# An antibody Fv against an SRPBCC family protein

Target, an SRPBCC family protein from Actinomycetes: MAVSSELSAEPEKVWARAIDPSGINDELRPLMRMTVPRGLPDFGLADPEPGNIGRSWLLLFGFLPFDYDDLNIVRLEPGRSFLERSSMLSMRLWEHERTLDPLGSDRCRLTDRVAWEPRLPLPGRLFRPLVRAIFKHRHRRLRRARYASNR

Starting Fv, with each chain numbered sequentially: VH: EVQLQQSGPGLVKPSQTLSLTCAISGDSITNDDAEWNWIRQSPSRGLEWLGRTFYNDEFINDYAVSVKSRITINPDTSKNQFSLQLNSVTPEDTAVYYCARAGGMTPRRRVLPELDVWGQGTMVTVSS VL: QAVVTQPASVSGSPGQSITISCTGTSSDVRRYYLISWYQQHPGKAPKLIIYEDSKRPSGISYRFSGSKSGNTASLTISGLQAEDEANYYCSSGGRLESFGGGTKVTVL

Here is the predicted structure of the unmutated complex.
Amino acid sequence: MAVSSELSAEPEKVWARAIDPSGINDELRPLMRMTVPRGLPDFGLADPEPGNIGRSWLLLFGFLPFDYDDLNIVRLEPGRSFLERSSMLSMRLWEHERTLDPLGSDRCRLTDRVAWEPRLPLPGRLFRPLVRAIFKHRHRRLRRARYASNR
Amino acid sequence: EVQLQQSGPGLVKPSQTLSLTCAISGDSITNDDAEWNWIRQSPSRGLEWLGRTFYNDEFINDYAVSVKSRITINPDTSKNQFSLQLNSVTPEDTAVYYCARAGGMTPRRRVLPELDVWGQGTMVTVSS
Amino acid sequence: QAVVTQPASVSGSPGQSITISCTGTSSDVRRYYLISWYQQHPGKAPKLIIYEDSKRPSGISYRFSGSKSGNTASLTISGLQAEDEANYYCSSGGRLESFGGGTKVTVL
């Protein structure tokens, strides 16, 4: 499943926000918040190794724990893409690729591609409307976000 | 079983437009777990990715920088096919052209960029 | 420039094992990429045989194995057979597929 948006902003600034915990949580607001894994200084992708990052808890409306993401990065192209292959309480497998394609000096396309396998013996397609709605919400917020600021 | 069937002329004159078509059977061009690619192969440049189209409420196209100014990929949902147009061709565009699917079916329900299904190939010669 | 490079040719006798290397030119292959391998017989389209460094698609013989260490990925063909004579391409596995130059395998 893919969700894509064209953004009228510098590719480098979009990428910096798109991998930053506060930027990711701005995408998720007000639906949920993800915690930063304990023991790791940042999920900064400037020059990290692929591998297990740690557990991030998902908090409904910012306060109620309802799931977790055992973050595991399996591919990283700085400024261009990452591939997460993680496990969750709800999902035996959660795959998320985020790619950034420059379209010019002040334009880019950001694409999220996701796949999953539920832990319960349910067809994965039953979750598709919910997952799509979450990522459409995230992309609506990405399109409205401010990228030029040094704040 | 997913199959890709290519069609189009094998000879194109310099400065004209190369046009090829790839028909999809066993899958849908609107399958949002898959992406539809064009690749070419020549003795001088080997395998070279040209571009892709994929469905996300609308079709999104990505093109290789080397051909970005000359290439267009057109999906056609009514015929379940996608086409390649390459403008202003030169003899350096002489190659075997392949369409290919990326993603969805090997392994299933995975995010994979690998090209798991290929068309039969079309030899295109650019010559006077 | 290609992200990965391969030797032009490798040869072996029937029953032996051969190894084809795929070396990153400007990036740490271990850190940034998952490597795929394609087999191509003359006159035919490439066929995916290894993805994500070491995984085999359904229908691919276990004689094909992949590994990655440091800046080099390797394809090993064990129990070499006449039908293994083909060109083999590694790819960096990103959305902007970057193919190596190919390695011709000759069975002696």

All structures and effects on binding here were computed from a model's assessment of the interface, and none was measured.

## VL loops at the target's strands

The first mutant changed VL leucine 34 to tyrosine. The leucine, in CDR-L1, rested against target Arg75. The swap was predicted to be strongly deleterious. The model could not place the mutant reliably, so there were no trustworthy contacts to explain the loss. A polar hydroxyl may have been hard to accommodate here. Leucine stayed.

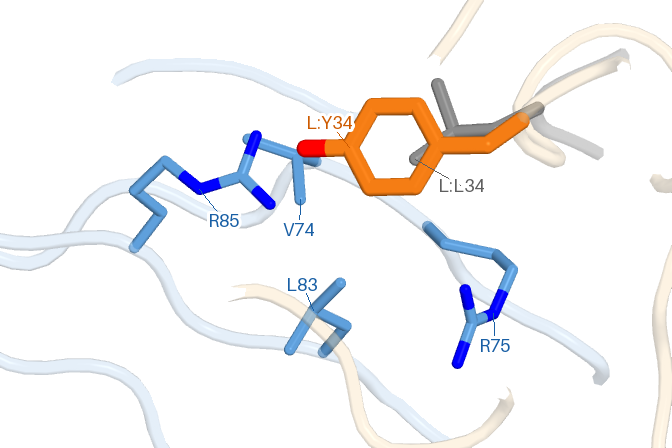
VL leucine 34 to tyrosine, laid onto the earlier pose near target Val74, Arg75, Leu83 and Arg85, with the old side chain gray, the new one orange and target residues blue. In every panel, a dashed line is a polar contact in that particular model; the discussion ignores those that don't recur across predictions.

In CDR-L2, VL lysine 55 was changed to leucine. The lysine sat close to another positive charge, target Arg85. The modelled interaction stayed about as strong. Leucine made no lasting contact with the target, and the swap was not kept. Any repulsion had probably been mild, since a flexible lysine can turn toward water.

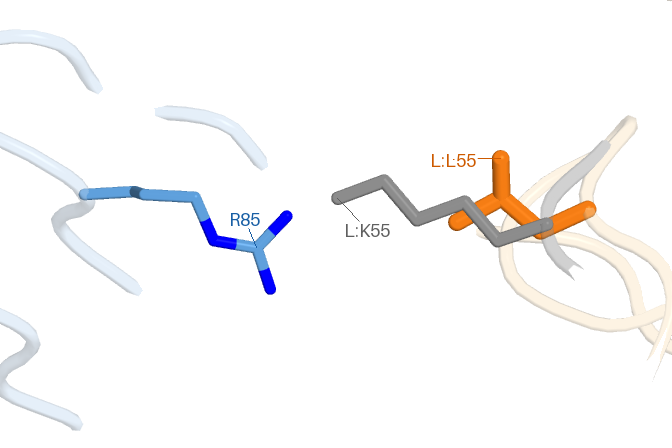
VL lysine 55 to leucine, shown with target Arg85.

## VH loops and the central strands

The next swap was VH phenylalanine 54 to tryptophan, at a CDR-H2 position that lay against target Thr111. The modelled interface improved, and this mutant became the best design so far. Tryptophan kept the Thr111 contact and also reached target Arg113. Its larger ring probably covered more of the strand surface, and indoles pair well with arginine side chains. Elsewhere, VH Arg108 gained a salt bridge to target Glu117, while VH Asp32 lost one to target Arg132.

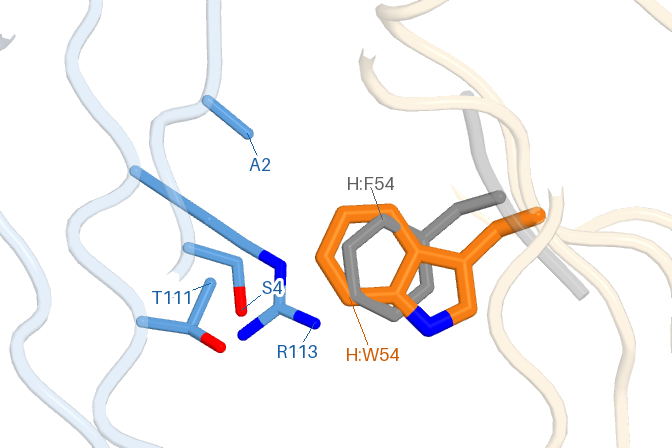
VH phenylalanine 54 to tryptophan, with target Ala2, Ser4, Thr111 and Arg113.

Changing VH arginine 108 to glycine altered the CDR-H3 residue that now touched target Glu117 and formed that salt bridge. The swap was predicted to be neutral. Glycine had no stable contact, which suggested that the ion pair had contributed little. Arginine was retained.

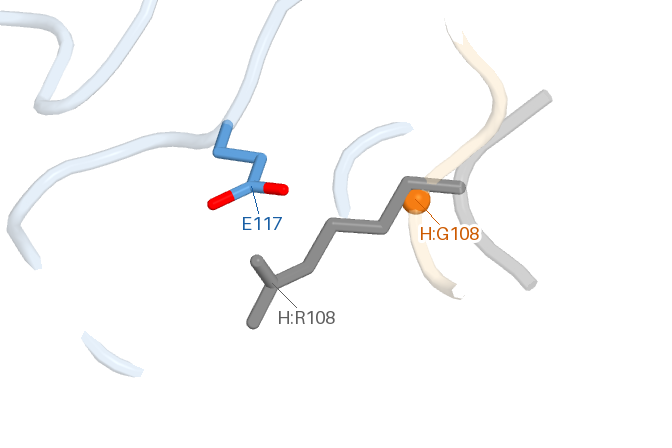
VH arginine 108 to glycine, beside target Glu117.

VH isoleucine 60, which packed against target Arg109 from CDR-H2, was changed to aspartate. This mutant scored far below the best design so far and was dropped. Aspartate did form a salt bridge with Arg109, and VH Asn56 gained a hydrogen bond to the backbone of target Ala2, but VH Asp57 lost its bridge to target Lys136. An arginine has a long nonpolar stem as well as a charged tip, and covering it with isoleucine was apparently worth more than pairing the charge.

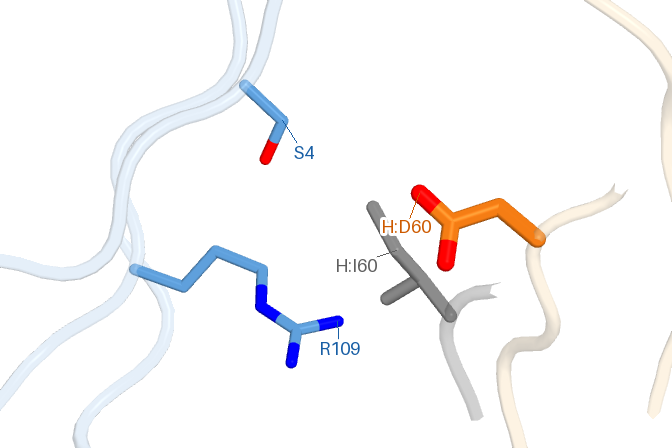
VH isoleucine 60 to aspartate, with target Ser4 and Arg109.

Also in CDR-H2, VH arginine 52 was changed to leucine. Its only notable relation to the target was its closeness to the like charge of Arg113. The modelled interaction got much weaker, so arginine stayed. Leucine made no persistent contact, and the contacts did not explain the loss. Arg52 may have helped organize the neighbouring binder residues.

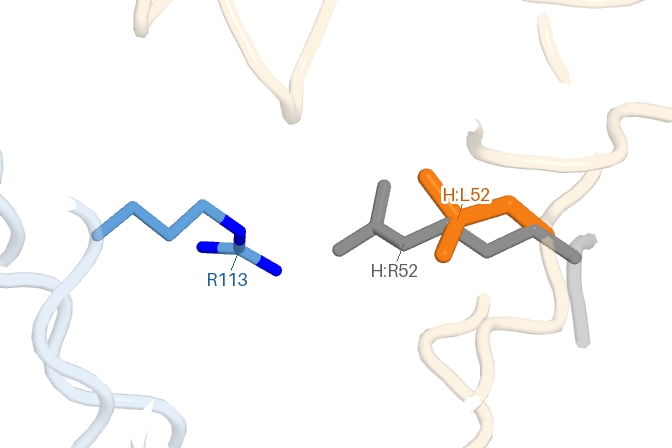
VH arginine 52 to leucine, near target Arg113.

Back in CDR-H3 came VH arginine 110 to glutamine. The arginine formed a salt bridge with target Glu95 while lying near target Arg85. The mutant scored about level with the best design so far and was set aside. Glutamine still rested on Glu95. Removing the charge took away both an attraction and a repulsion, which may have cancelled.

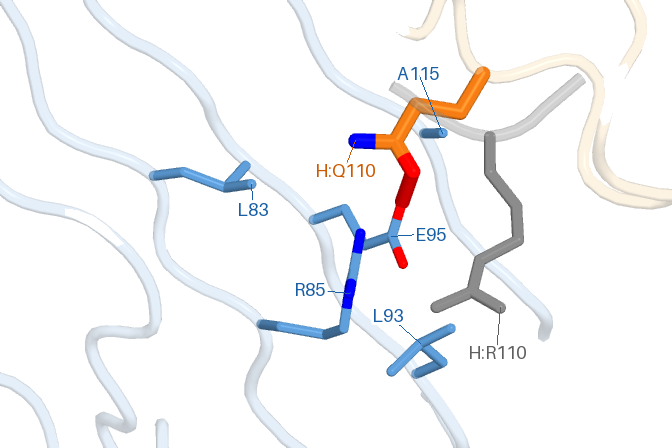
VH arginine 110 to glutamine, among target Leu83, Arg85, Leu93, Glu95 and Ala115.

## CDR-H3 and VL around target Arg75 and Glu97

One mutant combined three swaps: VH proline 113 to arginine, VL leucine 34 to phenylalanine and VL glycine 94 to proline. The CDR-H3 proline had no regular target contact, the leucine lay on target Arg75, and the CDR-L3 glycine only grazed that same arginine. Together the swaps were predicted to be beneficial, and all three were carried forward.

The new VH Arg113 formed a salt bridge with target Glu97, which VL Arg95 gave up, and lay against the target's own Arg113 despite their like charges. VL Phe34 spread over target Val74, Arg75, Leu83 and Arg85, and VL Pro94 settled onto Arg75. VH Trp54 also traded its contact with target Arg113 for one with Ser4.

Fuller nonpolar coverage around Arg75 was a plausible reason for the gain, though no single swap could be credited. Phenylalanine differs from the earlier tyrosine only by lacking a hydroxyl, so that group may have been the problem, but the surrounding residues differed too.

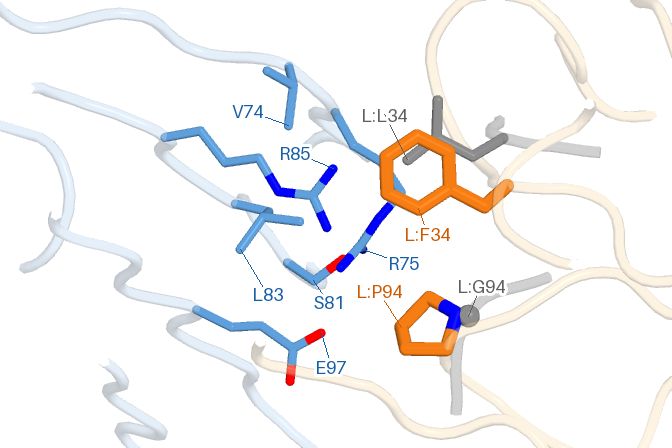
VL leucine 34 to phenylalanine and VL glycine 94 to proline, with target Val74, Arg75, Ser81, Leu83, Arg85 and Glu97.

## The target's N-terminus and surrounding charges

VH asparagine 56 to alanine changed a CDR-H2 residue that touched target Val3. The modelled interaction got stronger, making this the best design so far. Alanine lay against target Ala2, and VH Asp32 gained contact with target Met1 and a hydrogen bond to the Ala2 backbone. A few VL contacts were lost, including that of Phe34 with target Arg85. The smaller side chain probably let the VH loops sit more snugly against the N-terminal strand.

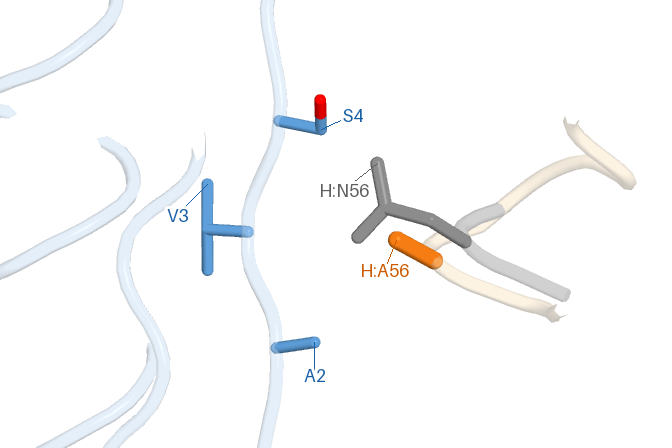
VH asparagine 56 to alanine, with target Ala2, Val3 and Ser4.

In CDR-L2, VL glutamate 52 was changed to threonine. The glutamate formed a salt bridge with target Arg85. The modelled interface deteriorated, and glutamate was kept. Threonine, shorter and uncharged, made no sustained contact, and VL Arg30 also lost its bridge to target Glu49. Arg85 probably benefited from an acidic partner, especially with VL Lys55 and VH Arg110 nearby.

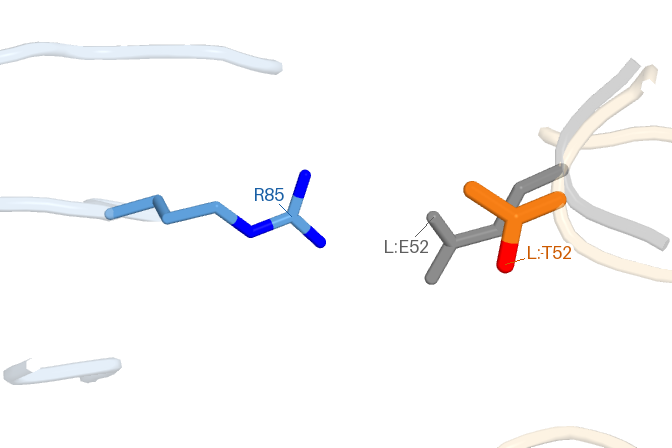
VL glutamate 52 to threonine, beside target Arg85.

Another mutant joined VH valine 111 to aspartate, VL arginine 31 to serine and VL tyrosine 32 to glutamate. The CDR-H3 valine nestled among target Leu83, Glu97, Arg113 and Val114, with a backbone hydrogen bond to Glu95. In CDR-L1, the arginine paired with target Asp47 and the tyrosine lay on target Glu77. The combination was predicted to be strongly deleterious and was discarded.

The binder shifted its pose. VH Asp111 touched Leu83 and bridged to target Arg85, but sat near the like charge of Glu95. VL Ser31 had no steady partner, and VL Glu32 only brushed target Val74. Putting a charge into the valine's closely packed site was a likely cause, although either VL swap could have contributed.

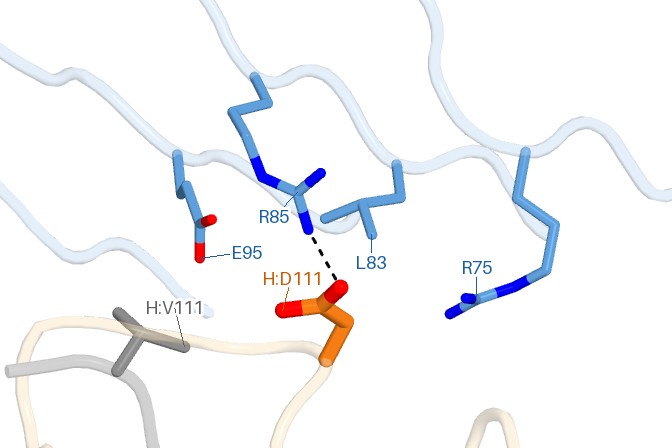
VH valine 111 to aspartate, with the old binder laid onto the new pose near target Arg75, Leu83, Arg85 and Glu95.

In CDR-H1, VH aspartate 32 was changed to tryptophan. The aspartate touched target Met1, hydrogen-bonded to the Ala2 backbone and formed a salt bridge with Arg128 on a target helix. The mutant scored below the best design so far and was not adopted. Tryptophan lay against Met1 and Arg128 but made neither polar bond, and VH Arg113 lost its bridge to target Glu97. Extra bulk apparently could not replace a well-placed carboxylate.

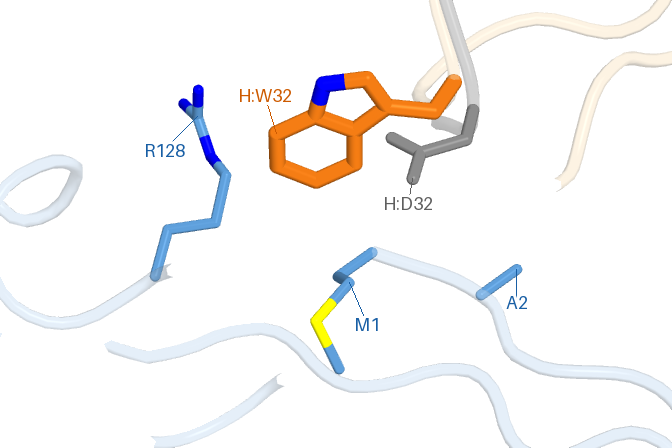
VH aspartate 32 to tryptophan, with target Met1, Ala2 and Arg128.

VL arginine 30 to asparagine altered a CDR-L1 residue paired with Glu49 in a target loop. The predicted effect was neutral, and arginine stayed. Asparagine made no consistent contact. The bridge was probably exposed enough for water to replace it at little cost.

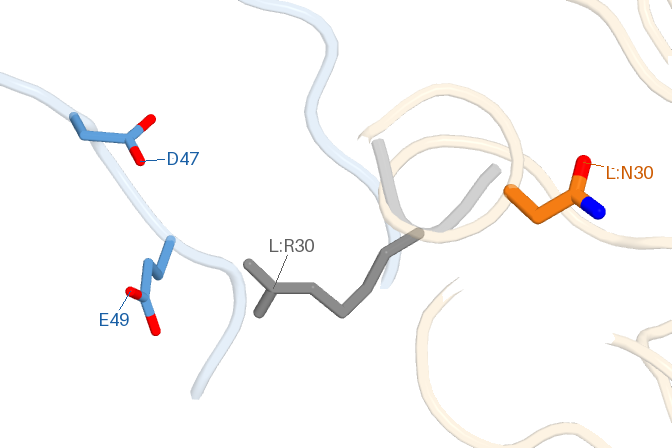
VL arginine 30 to asparagine, near target Asp47 and Glu49.

Three VH swaps were then made together: aspartate 32 to glutamine, aspartate 57 to proline and arginine 113 to tyrosine. Asp32 held target Met1, Ala2 and Arg128, while Asp57 in CDR-H2 bridged to the helical target residues Arg132 and Lys136. VH Arg113 paired with target Glu97 and lay against target Arg113. The modelled interface deteriorated sharply, and none of the swaps was kept.

Gln32 and Pro57 made only glancing contacts, while Tyr113 touched Glu97 and hydrogen-bonded to it. Losing both acids facing the basic helix was a plausible cause, but proline may also have distorted its loop, and the three effects could not be separated.

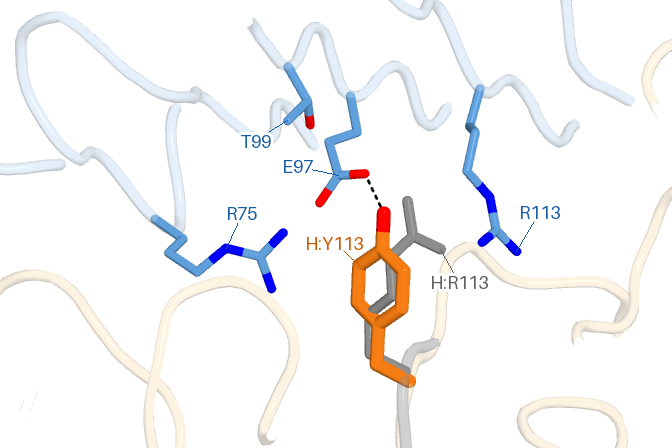
VH arginine 113 to tyrosine, with target Arg75, Glu97, Thr99 and Arg113.

In CDR-H1, VH aspartate 33 was changed to serine. The aspartate hydrogen-bonded to the backbone of target Met1. The modelled interaction was essentially unchanged, and aspartate was retained. Serine made the same bond, although VH Asp32 lost its bond to target Ala2. This position seemed to need a hydrogen-bonding group more than a charge.

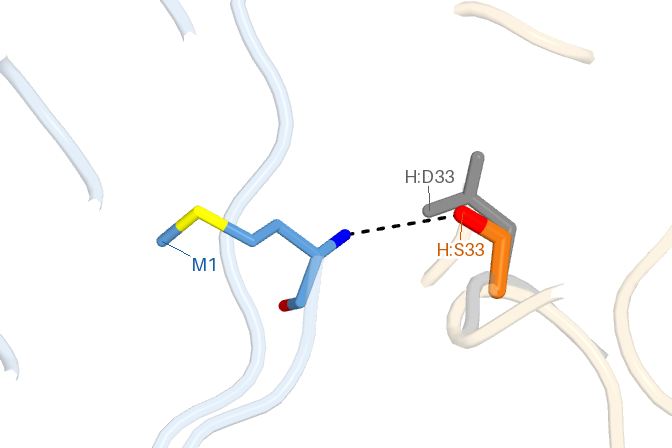
VH aspartate 33 to serine, beside target Met1.

## The whole interface

The best design overall carried VH Trp54, Ala56 and Arg113 with VL Phe34 and Pro94. It scored far above the starting Fv, and its interface was predicted with confidence.

Its sequence: VH: EVQLQQSGPGLVKPSQTLSLTCAISGDSITNDDAEWNWIRQSPSRGLEWLGRTWYADEFINDYAVSVKSRITINPDTSKNQFSLQLNSVTPEDTAVYYCARAGGMTPRRRVLRELDVWGQGTMVTVSS VL: QAVVTQPASVSGSPGQSITISCTGTSSDVRRYYFISWYQQHPGKAPKLIIYEDSKRPSGISYRFSGSKSGNTASLTISGLQAEDEANYYCSSGPRLESFGGGTKVTVL

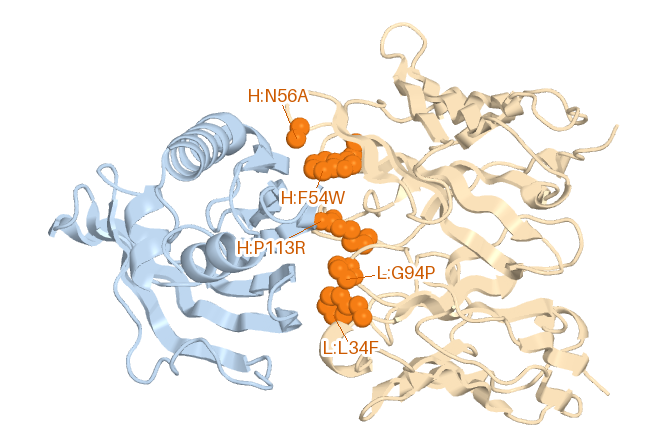
The final complex, with the target pale blue, the binder pale orange and side chains that differ from the start as orange spheres.

The predictions favored nonpolar coverage of the target's strands, including their arginine side chains. That meant a large aromatic at VH 54 over Thr111, a small residue at VH 56 beside Ala2, and isoleucine at VH 60 on Arg109. Valine at VH 111 beside Leu83, and VL Phe34 and Pro94 on Arg75, fitted the same pattern, though these were tested only in combinations.

Among charged residues, the predictions favored acids at VH 32 for Arg128 and VL 52 for Arg85, along with arginine at VH 52. Grouped swaps also supported VH Asp57 facing Arg132 and Lys136, and VH Arg113 facing Glu97. The charges at VH 33, 108 and 110 and VL 30 and 55 were individually dispensable.

The modelled results argued against tyrosine at VL 34 in the starting context, against trading close nonpolar packing for an aspartate, and against assuming that every new salt bridge helps or that every like-charge neighbour should be removed.